Point mutations in a minibinder designed against an Acetobacter decarboxylase

The target was 2-oxo-4-hydroxy-4-carboxy-5-ureidoimidazoline decarboxylase from Acetobacter orientalis, a member of an enzyme family involved in uric acid breakdown. The site comprised helical segments and the loops between them, a surface mixing nonpolar and charged side chains.

Target sequence: MRRTACTKKCGGFMTEDAMIAVNKLSRDAFIARYGSLYANADWAAAEAYACRPFVSLKALNATLSAMIGAAPQEAQRRVLRGYVGLETLLAVASGVPQAPSGVPAGLDRLAPEIFAQFRSLNKAYEHRFDMPFILDMTGLEATDVMAALESRLQHKPEVELHVALQEITRMAEAKLLTMPPVLA

Starting sequence of the 65-residue binder: SANLTPAERRAEQRDDLEVWYNFRRAMLQYELAQAEGSGDRARAREVRRELREKKATYERVLAKI

Folding the sequences together gives this model.
Amino acid sequence: MRRTACTKKCGGFMTEDAMIAVNKLSRDAFIARYGSLYANADWAAAEAYACRPFVSLKALNATLSAMIGAAPQEAQRRVLRGYVGLETLLAVASGVPQAPSGVPAGLDRLAPEIFAQFRSLNKAYEHRFDMPFILDMTGLEATDVMAALESRLQHKPEVELHVALQEITRMAEAKLLTMPPVLA
Amino acid sequence: SANLTPAERRAEQRDDLEVWYNFRRAMLQYELAQAEGSGDRARAREVRRELREKKATYERVLAKI
Repeated sequence: MRRTACTKKCGGFMTEDAMIAVNKLSRDAFIARYGSLYANADWAAAEAYACRPFVSLKALNATLSAMIGAAPQEAQRRVLRGYVGLETLLAVASGVPQAPSGVPAGLDRLAPEIFAQFRSLNKAYEHRFDMPFILDMTGLEATDVMAALESRLQHKPEVELHVALQEITRMAEAKLLTMPPVLA
Repeated sequence: SANLTPAERRAEQRDDLEVWYNFRRAMLQYELAQAEGSGDRARAREVRRELREKKATYERVLAKI
């Protein structure tokens, strides 16, 4: 039996009431709601459902992340390859009025030679690791992203796989916390 | 990208420049249409200036390739 831990010390019951609704979801409703929190990972939501009840949305995400982290490397790479890479993002942005979310601030204002360097680093990353470069861009500028690319290019493949999985966990947490509450 | 011929290197440089130019141009053209439609003349002037500057940079760099 899992002890209920209060992760929020406030006079309201909104967080606890919201988790009651989440924990009462059917299996199909749970997977429909949380299965796309990670790309290509409906199976992780299906496995996480068995870990009810969750004490918080953070605990729910940690369980999803753990299911992916325990999966065979091939399944982990399939999850990561479901994310939009920079080359795809740039191609879409060139054909549409607004860039999709995940474009770092200032990327569109780089000098042409710096932009070419950015593309070259990203192409090298994708070639080396056979997956898109994934980074939670919150609060980052283009120079921060270039530095991360340069640093992460030096990792051994197994190290970089772990780093990429940590990034999608952070992105999933941010997305999860902005989702509308489950209606009772 | 290792061992590119000079022609292949120039083609890559042109492609990088084309992506650089188109990445911002489409966004700016949309923003201009929005600013003109809403009557936001200050924003429209800023967007037109950026479009001119971006095009001038594109042409200058292309000429060096």

The site extended from Leu90 to Lys123 of the target, and the binder met it mainly through its first helix, with a smaller contribution from the second. All structures and effects described here came from computational prediction, and none was measured. Each mutant was made from, and compared with, the best design so far, called the baseline.

The first mutation, Y30W, replaced a tyrosine in the binder's first helix that lay against Pro97 and Gln98 in a target loop. With this mutation, engagement with the target was predicted to be enhanced. Trp30 kept both partners and also reached Ala99, probably because the larger indole ring covered more of the loop. This mutant became the baseline.

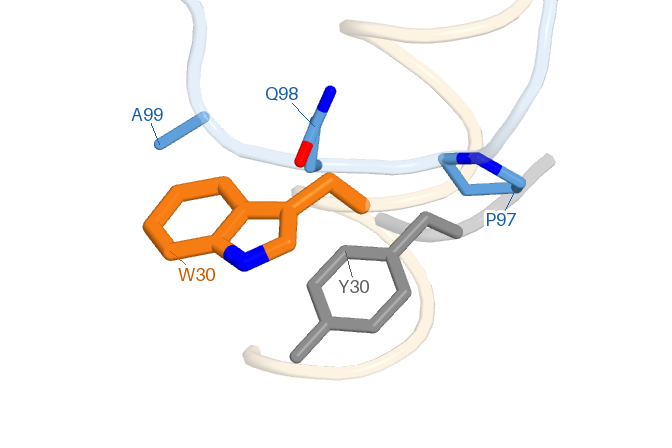
Y30W beside target Pro97, Gln98 and Ala99, with the old side chain in gray, the new one in orange and target residues in blue. Dashes in these pictures mark polar contacts in a single prediction; only those that persist from model to model count as bonds in the text.

D15Q altered a first-helix aspartate that formed a salt bridge with the target's Arg119. In the model, the change seemed to hurt. Gln15 only grazed the arginine, and a new salt bridge from binder Glu12 to target Lys123 did not make up the difference. A neutral amide was presumably a poor substitute for a carboxylate beside this basic residue.

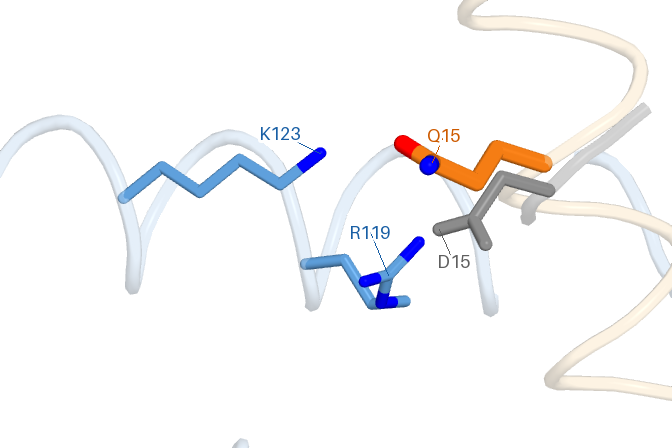
D15Q with target Arg119 and Lys123.

F23K was made in the middle of the first helix, where the phenylalanine rested against the target's Leu90, Ala93, Val103, Leu107 and Asp108. Modelled binding dropped sharply. Lys23 touched only Ala91, and binder Trp30 lost its contact with Gln98. A flexible, charged side chain was probably unable to fill the largely nonpolar hollow that the ring had occupied.

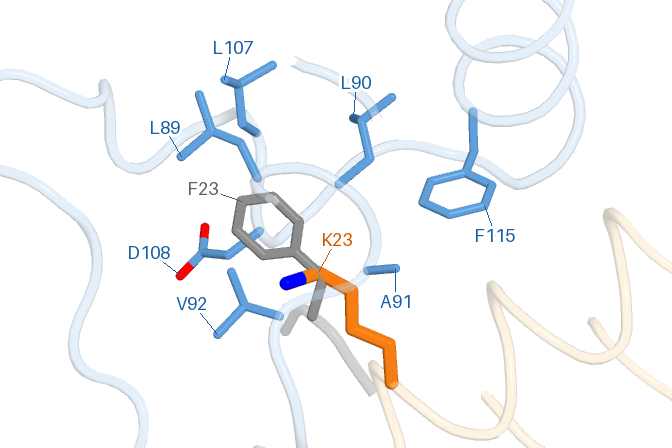
F23K with target Leu90, Ala91, Leu107, Asp108 and Phe115.

W20F replaced a first-helix tryptophan that lay on the target's Pro112 and Phe115 and hydrogen-bonded to the backbone of Leu110. Engagement was predicted to be severely impaired. Phe20 retained the nonpolar contacts and added one with Asp108, but the hydrogen bond disappeared, as did the salt bridges from binder Asp16 to Lys123 and from binder Arg24 to Asp108. Phenylalanine has no ring NH to donate, which suggested that aromatic packing alone was insufficient here.

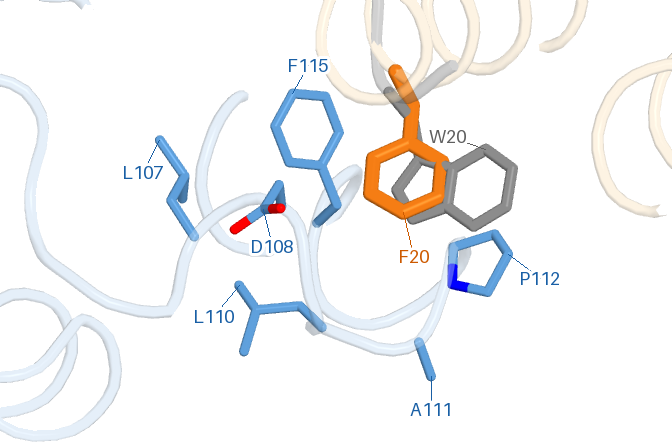
W20F with target Asp108, Leu110, Pro112 and Phe115.

V19K changed the neighbouring valine, which contacted Leu90, Phe115 and Arg119 of the target. The change seemed to do little to predicted binding, and the baseline was kept. Lys19 still lay against Phe115 and Arg119, although it lost Leu90 and brought a positive charge near the arginine. The position may have been exposed enough to accommodate that charge.

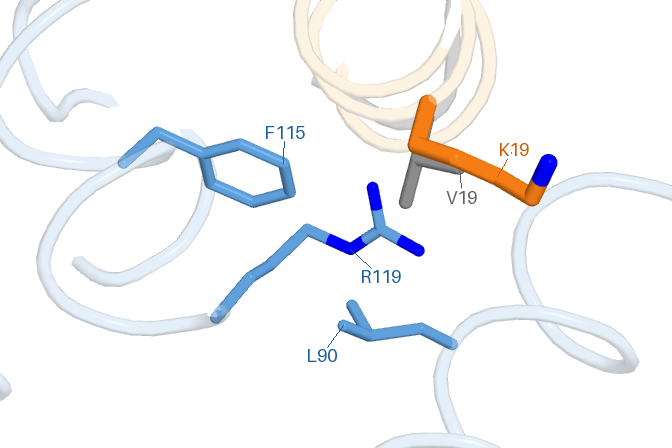
V19K with target Leu90, Phe115 and Arg119.

F23W enlarged the binder ring that sat among the target's Leu90, Ala93, Val103, Leu107 and Asp108. Binding fell steeply according to the model. Trp23 kept Leu90 but otherwise met different partners, Ala91, Ser94 and Phe115, while binder Trp30 lost Gln98. The indole apparently could not sit where the phenyl ring had, so shape seemed to matter as well as hydrophobicity.

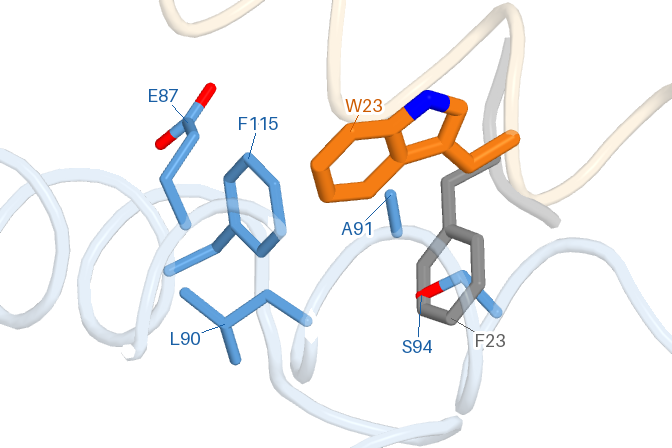
F23W with target Leu90, Ala91, Ser94 and Phe115, the old binder laid onto the new pose.

M27K replaced a first-helix methionine in contact with the target's Pro100 and Asp108. Engagement was expected to be preserved, and the baseline stood. Lys27 exchanged those partners for Ala99, forming no salt bridge with the aspartate, and binder Thr57 came to rest on Pro112. Either the methionine contributed little or the new contacts offset its loss.

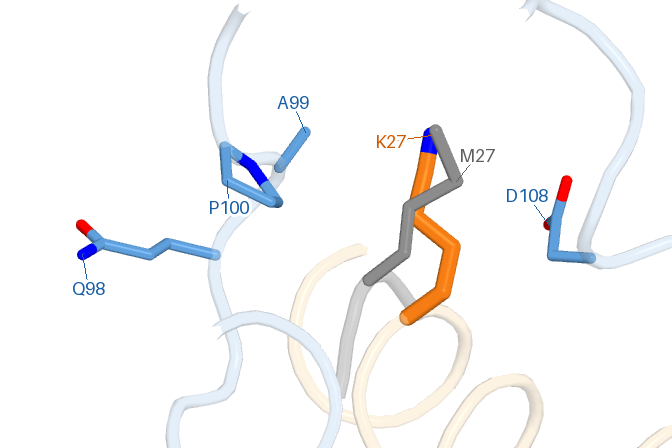
M27K with target Ala99, Pro100 and Asp108.

K54N lay in the binder's second helix, where the lysine donated a hydrogen bond to the backbone of target Asp108. In the prediction, the change seemed to help. Asn54 made no persistent contact with the target. Binder Arg24, however, traded its packing and salt bridge with Asp108 for a hydrogen bond to that residue's backbone and no longer crowded the like-charged Arg109, while binder Trp30 gained Pro100. The benefit was therefore probably indirect, perhaps from relieving a concentration of positive charge. This mutation was carried forward alongside Y30W.

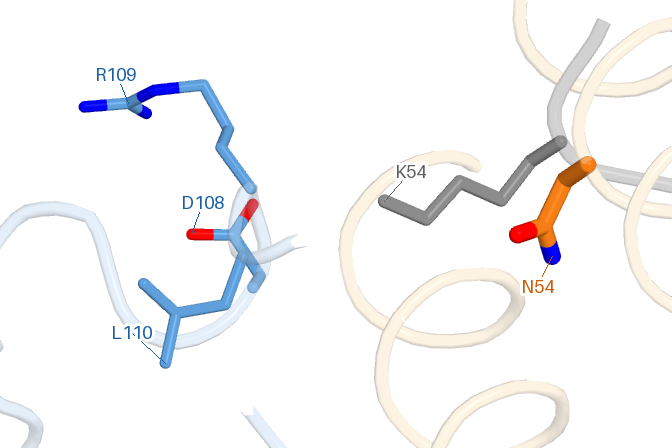
K54N with target Asp108, Arg109 and Leu110.

W20V put a small branched residue in place of the tryptophan that bonded to the target's Leu110 backbone and covered Pro112 and Phe115. Predicted binding dropped greatly. The model could not place this mutant on the target with confidence, so no new contacts could be assigned. Valine lacks both the broad ring and the donor, and together with W20F the result pointed to a specific need for the indole.

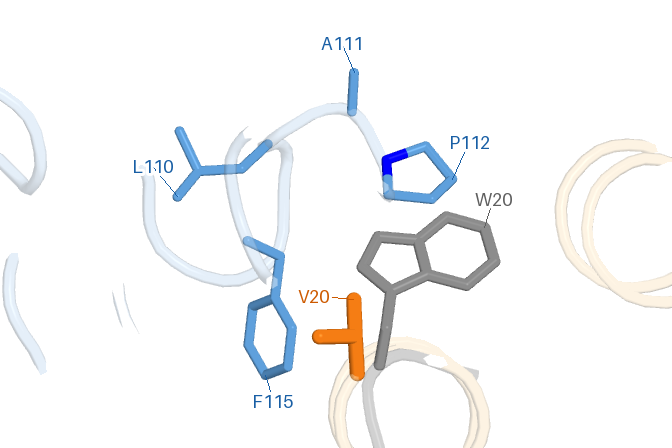
W20V laid onto the earlier design's pose, with target Leu110, Ala111, Pro112 and Phe115.

N22D introduced a negative charge at a first-helix asparagine that only brushed the target's Ser94. Engagement was predicted to remain about the same, and the mutation was not retained. Asp22 was just as marginal a contact, although binder Phe23 picked up Val103. The side chain probably lay too far toward the edge of the interface for its charge to matter.

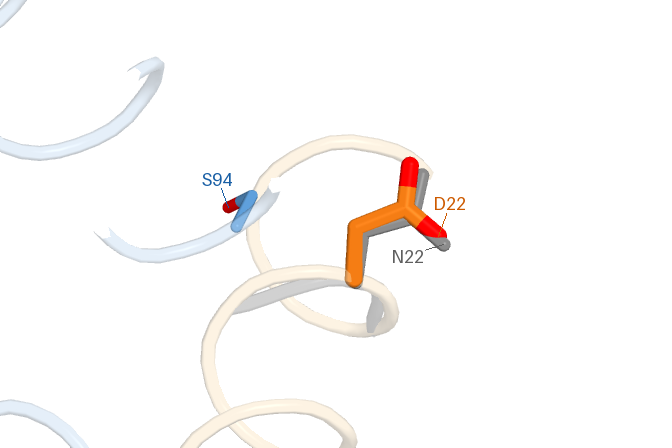
N22D with target Ser94.

V61L lengthened a second-helix valine that scarcely reached the target's Pro112. The change seemed to make no real difference in the model, leaving the baseline in place. Leu61 did settle against the proline, and binder Phe23 again touched Val103. Extra nonpolar contact at this rim evidently added little.

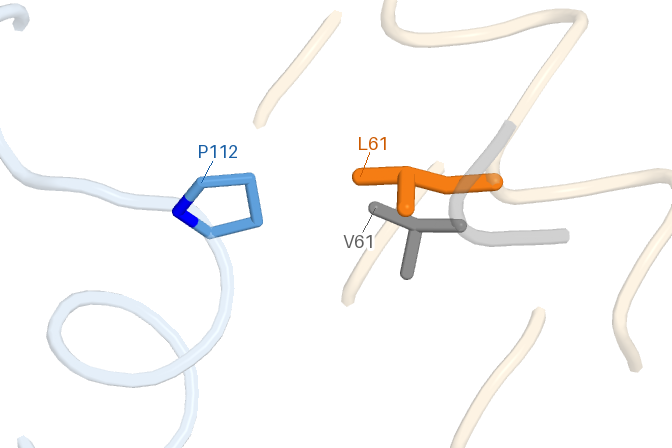
V61L with target Pro112.

F23S removed the ring that, in the current baseline, lay against the target's Leu90, Ala93, Leu107 and Asp108, at a residue whose backbone also hydrogen-bonded to Ser94. Computed binding dropped heavily. Ser23 contacted only Ser94, and the loss spread along the binder helix, with Val19 leaving Leu90, Met27 leaving Pro100 and Trp30 leaving Ala99. The phenylalanine thus appeared to seat its neighbours as well as fill the hollow.

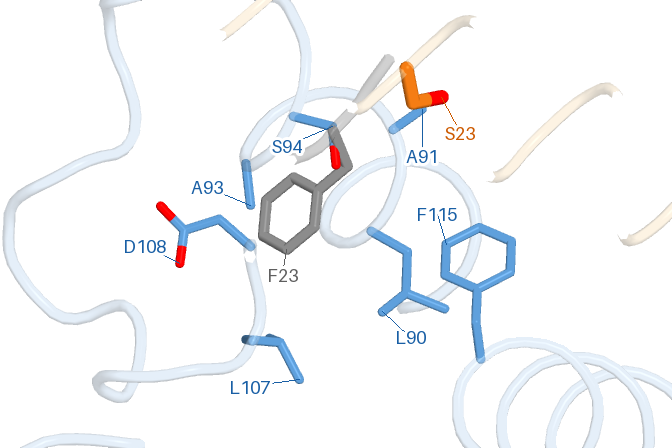
F23S with target Leu90, Ala93, Ser94, Leu107 and Asp108.

N22Y placed an aromatic ring at the binder asparagine that skirted the target's Ser94. Engagement was predicted to be preserved, so the baseline was unchanged. Tyr22 hardly met the serine either, though binder Phe23 gained a contact with Phe115. The indifference to both charge and bulk suggested that position 22 faced mostly into solvent.

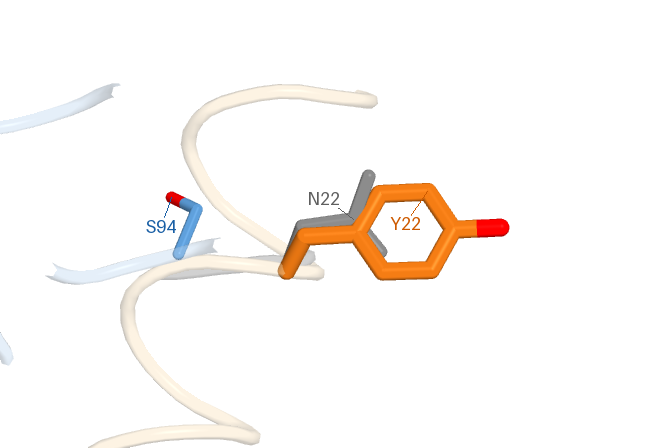
N22Y with target Ser94.

F23I substituted an aliphatic side chain for the phenylalanine that contacted the target's Leu90, Ala93, Ser94, Leu107 and Asp108. The change seemed to hurt modelled binding badly. Ile23 touched Ser94 alone, binder Val19 lost Leu90, and binder Arg24 lost its hydrogen bond to Asp108. Although nonpolar, isoleucine is shorter and branches near the backbone, and it probably could not reproduce the reach of the flat ring.

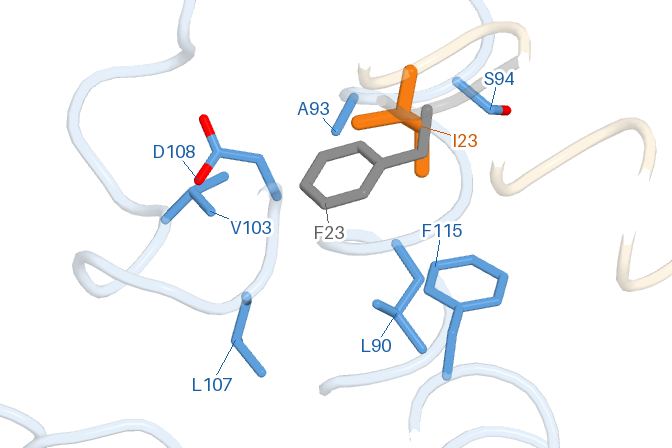
F23I with target Leu90, Ala93, Ser94, Leu107 and Asp108.

D16E added a methylene group to a first-helix aspartate that rested on the target's Ala116 and formed salt bridges with Arg119 and Lys123. Binding declined sharply in the prediction. Glu16 kept only the bridge to Arg119, and the adjacent binder Asp15 lost its own bridge to that arginine. Since the charge was unchanged, the likely cause was geometric, with the longer side chain misplacing its carboxylate and disturbing the shared network.

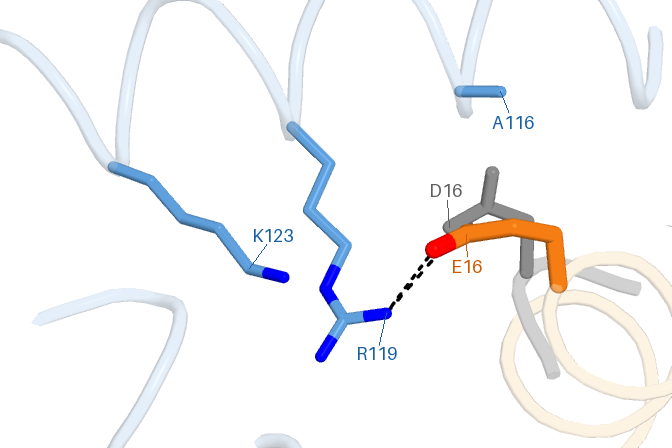
D16E with target Ala116, Arg119 and Lys123.

F23T put a small polar residue in place of the phenylalanine held among the target's Leu90, Ala93, Ser94, Leu107 and Asp108. Engagement was predicted to be greatly impaired. The binder shifted on the target, leaving Thr23 in only glancing contact with Leu90, Ala91, Val92 and Gly95, while binder Val19, Met27 and Trp30 lost Leu90, Pro100 and Gln98, respectively. As with the other substitutions here, the likely reason was a failure to match the phenyl ring's fit.

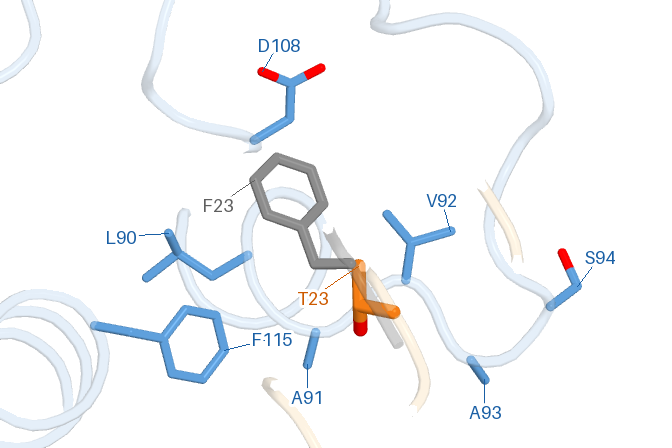
F23T with target Leu90, Ala91, Val92, Ala93 and Ser94.

V19N introduced a polar amide at the binder valine that touched the target's Leu90, Phe115 and Arg119. The change seemed to leave predicted binding much as it was, and it was not adopted. Like the lysine before it, Asn19 kept Phe115 and Arg119 while giving up Leu90, which implied that this position's contact with the leucine was dispensable.

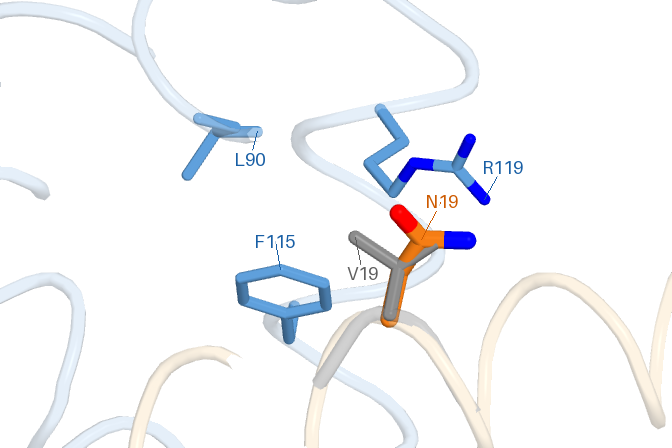
V19N with target Leu90, Phe115 and Arg119.

The best design overall was the double mutant Y30W/K54N. It had a confidently modelled interface and was predicted to bind far better than the starting design.

Final sequence: SANLTPAERRAEQRDDLEVWYNFRRAMLQWELAQAEGSGDRARAREVRRELRENKATYERVLAKI

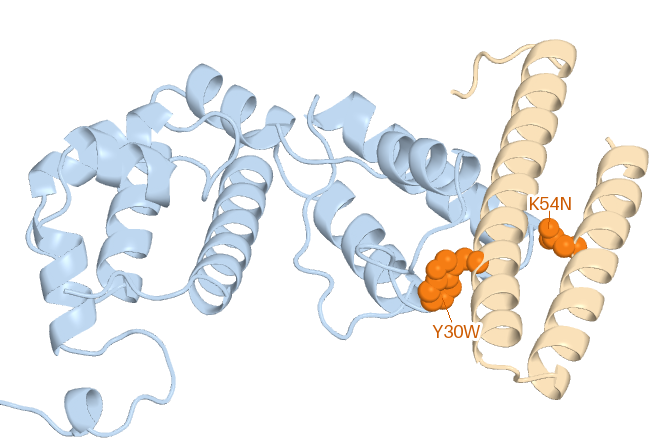
The whole final complex, with the target in pale blue, the binder in pale orange and the side chains that differ from the start as orange spheres.

Taken together, the predictions favoured a binder helix anchored by aromatic residues of particular shapes. Position 23 called for phenylalanine against the target's Leu90, Ala93 and Leu107, and position 20 for tryptophan, lying on Pro112 and Phe115 and donating a hydrogen bond to the Leu110 backbone. At one end of this core, aspartates at binder positions 15 and 16 suited the target's Arg119 and Lys123. At the other, tryptophan at position 30 was preferred to tyrosine over the loop from Pro97 to Pro100. In the second helix, asparagine was favoured over lysine at position 54, despite making no lasting contact itself.

Binder positions 19, 22, 27 and 61 tolerated the substitutions tried but showed no clear predicted gain. The changes to avoid, according to the predictions, were replacing Trp20 or Phe23, even with another aromatic residue, neutralizing Asp15, and lengthening Asp16.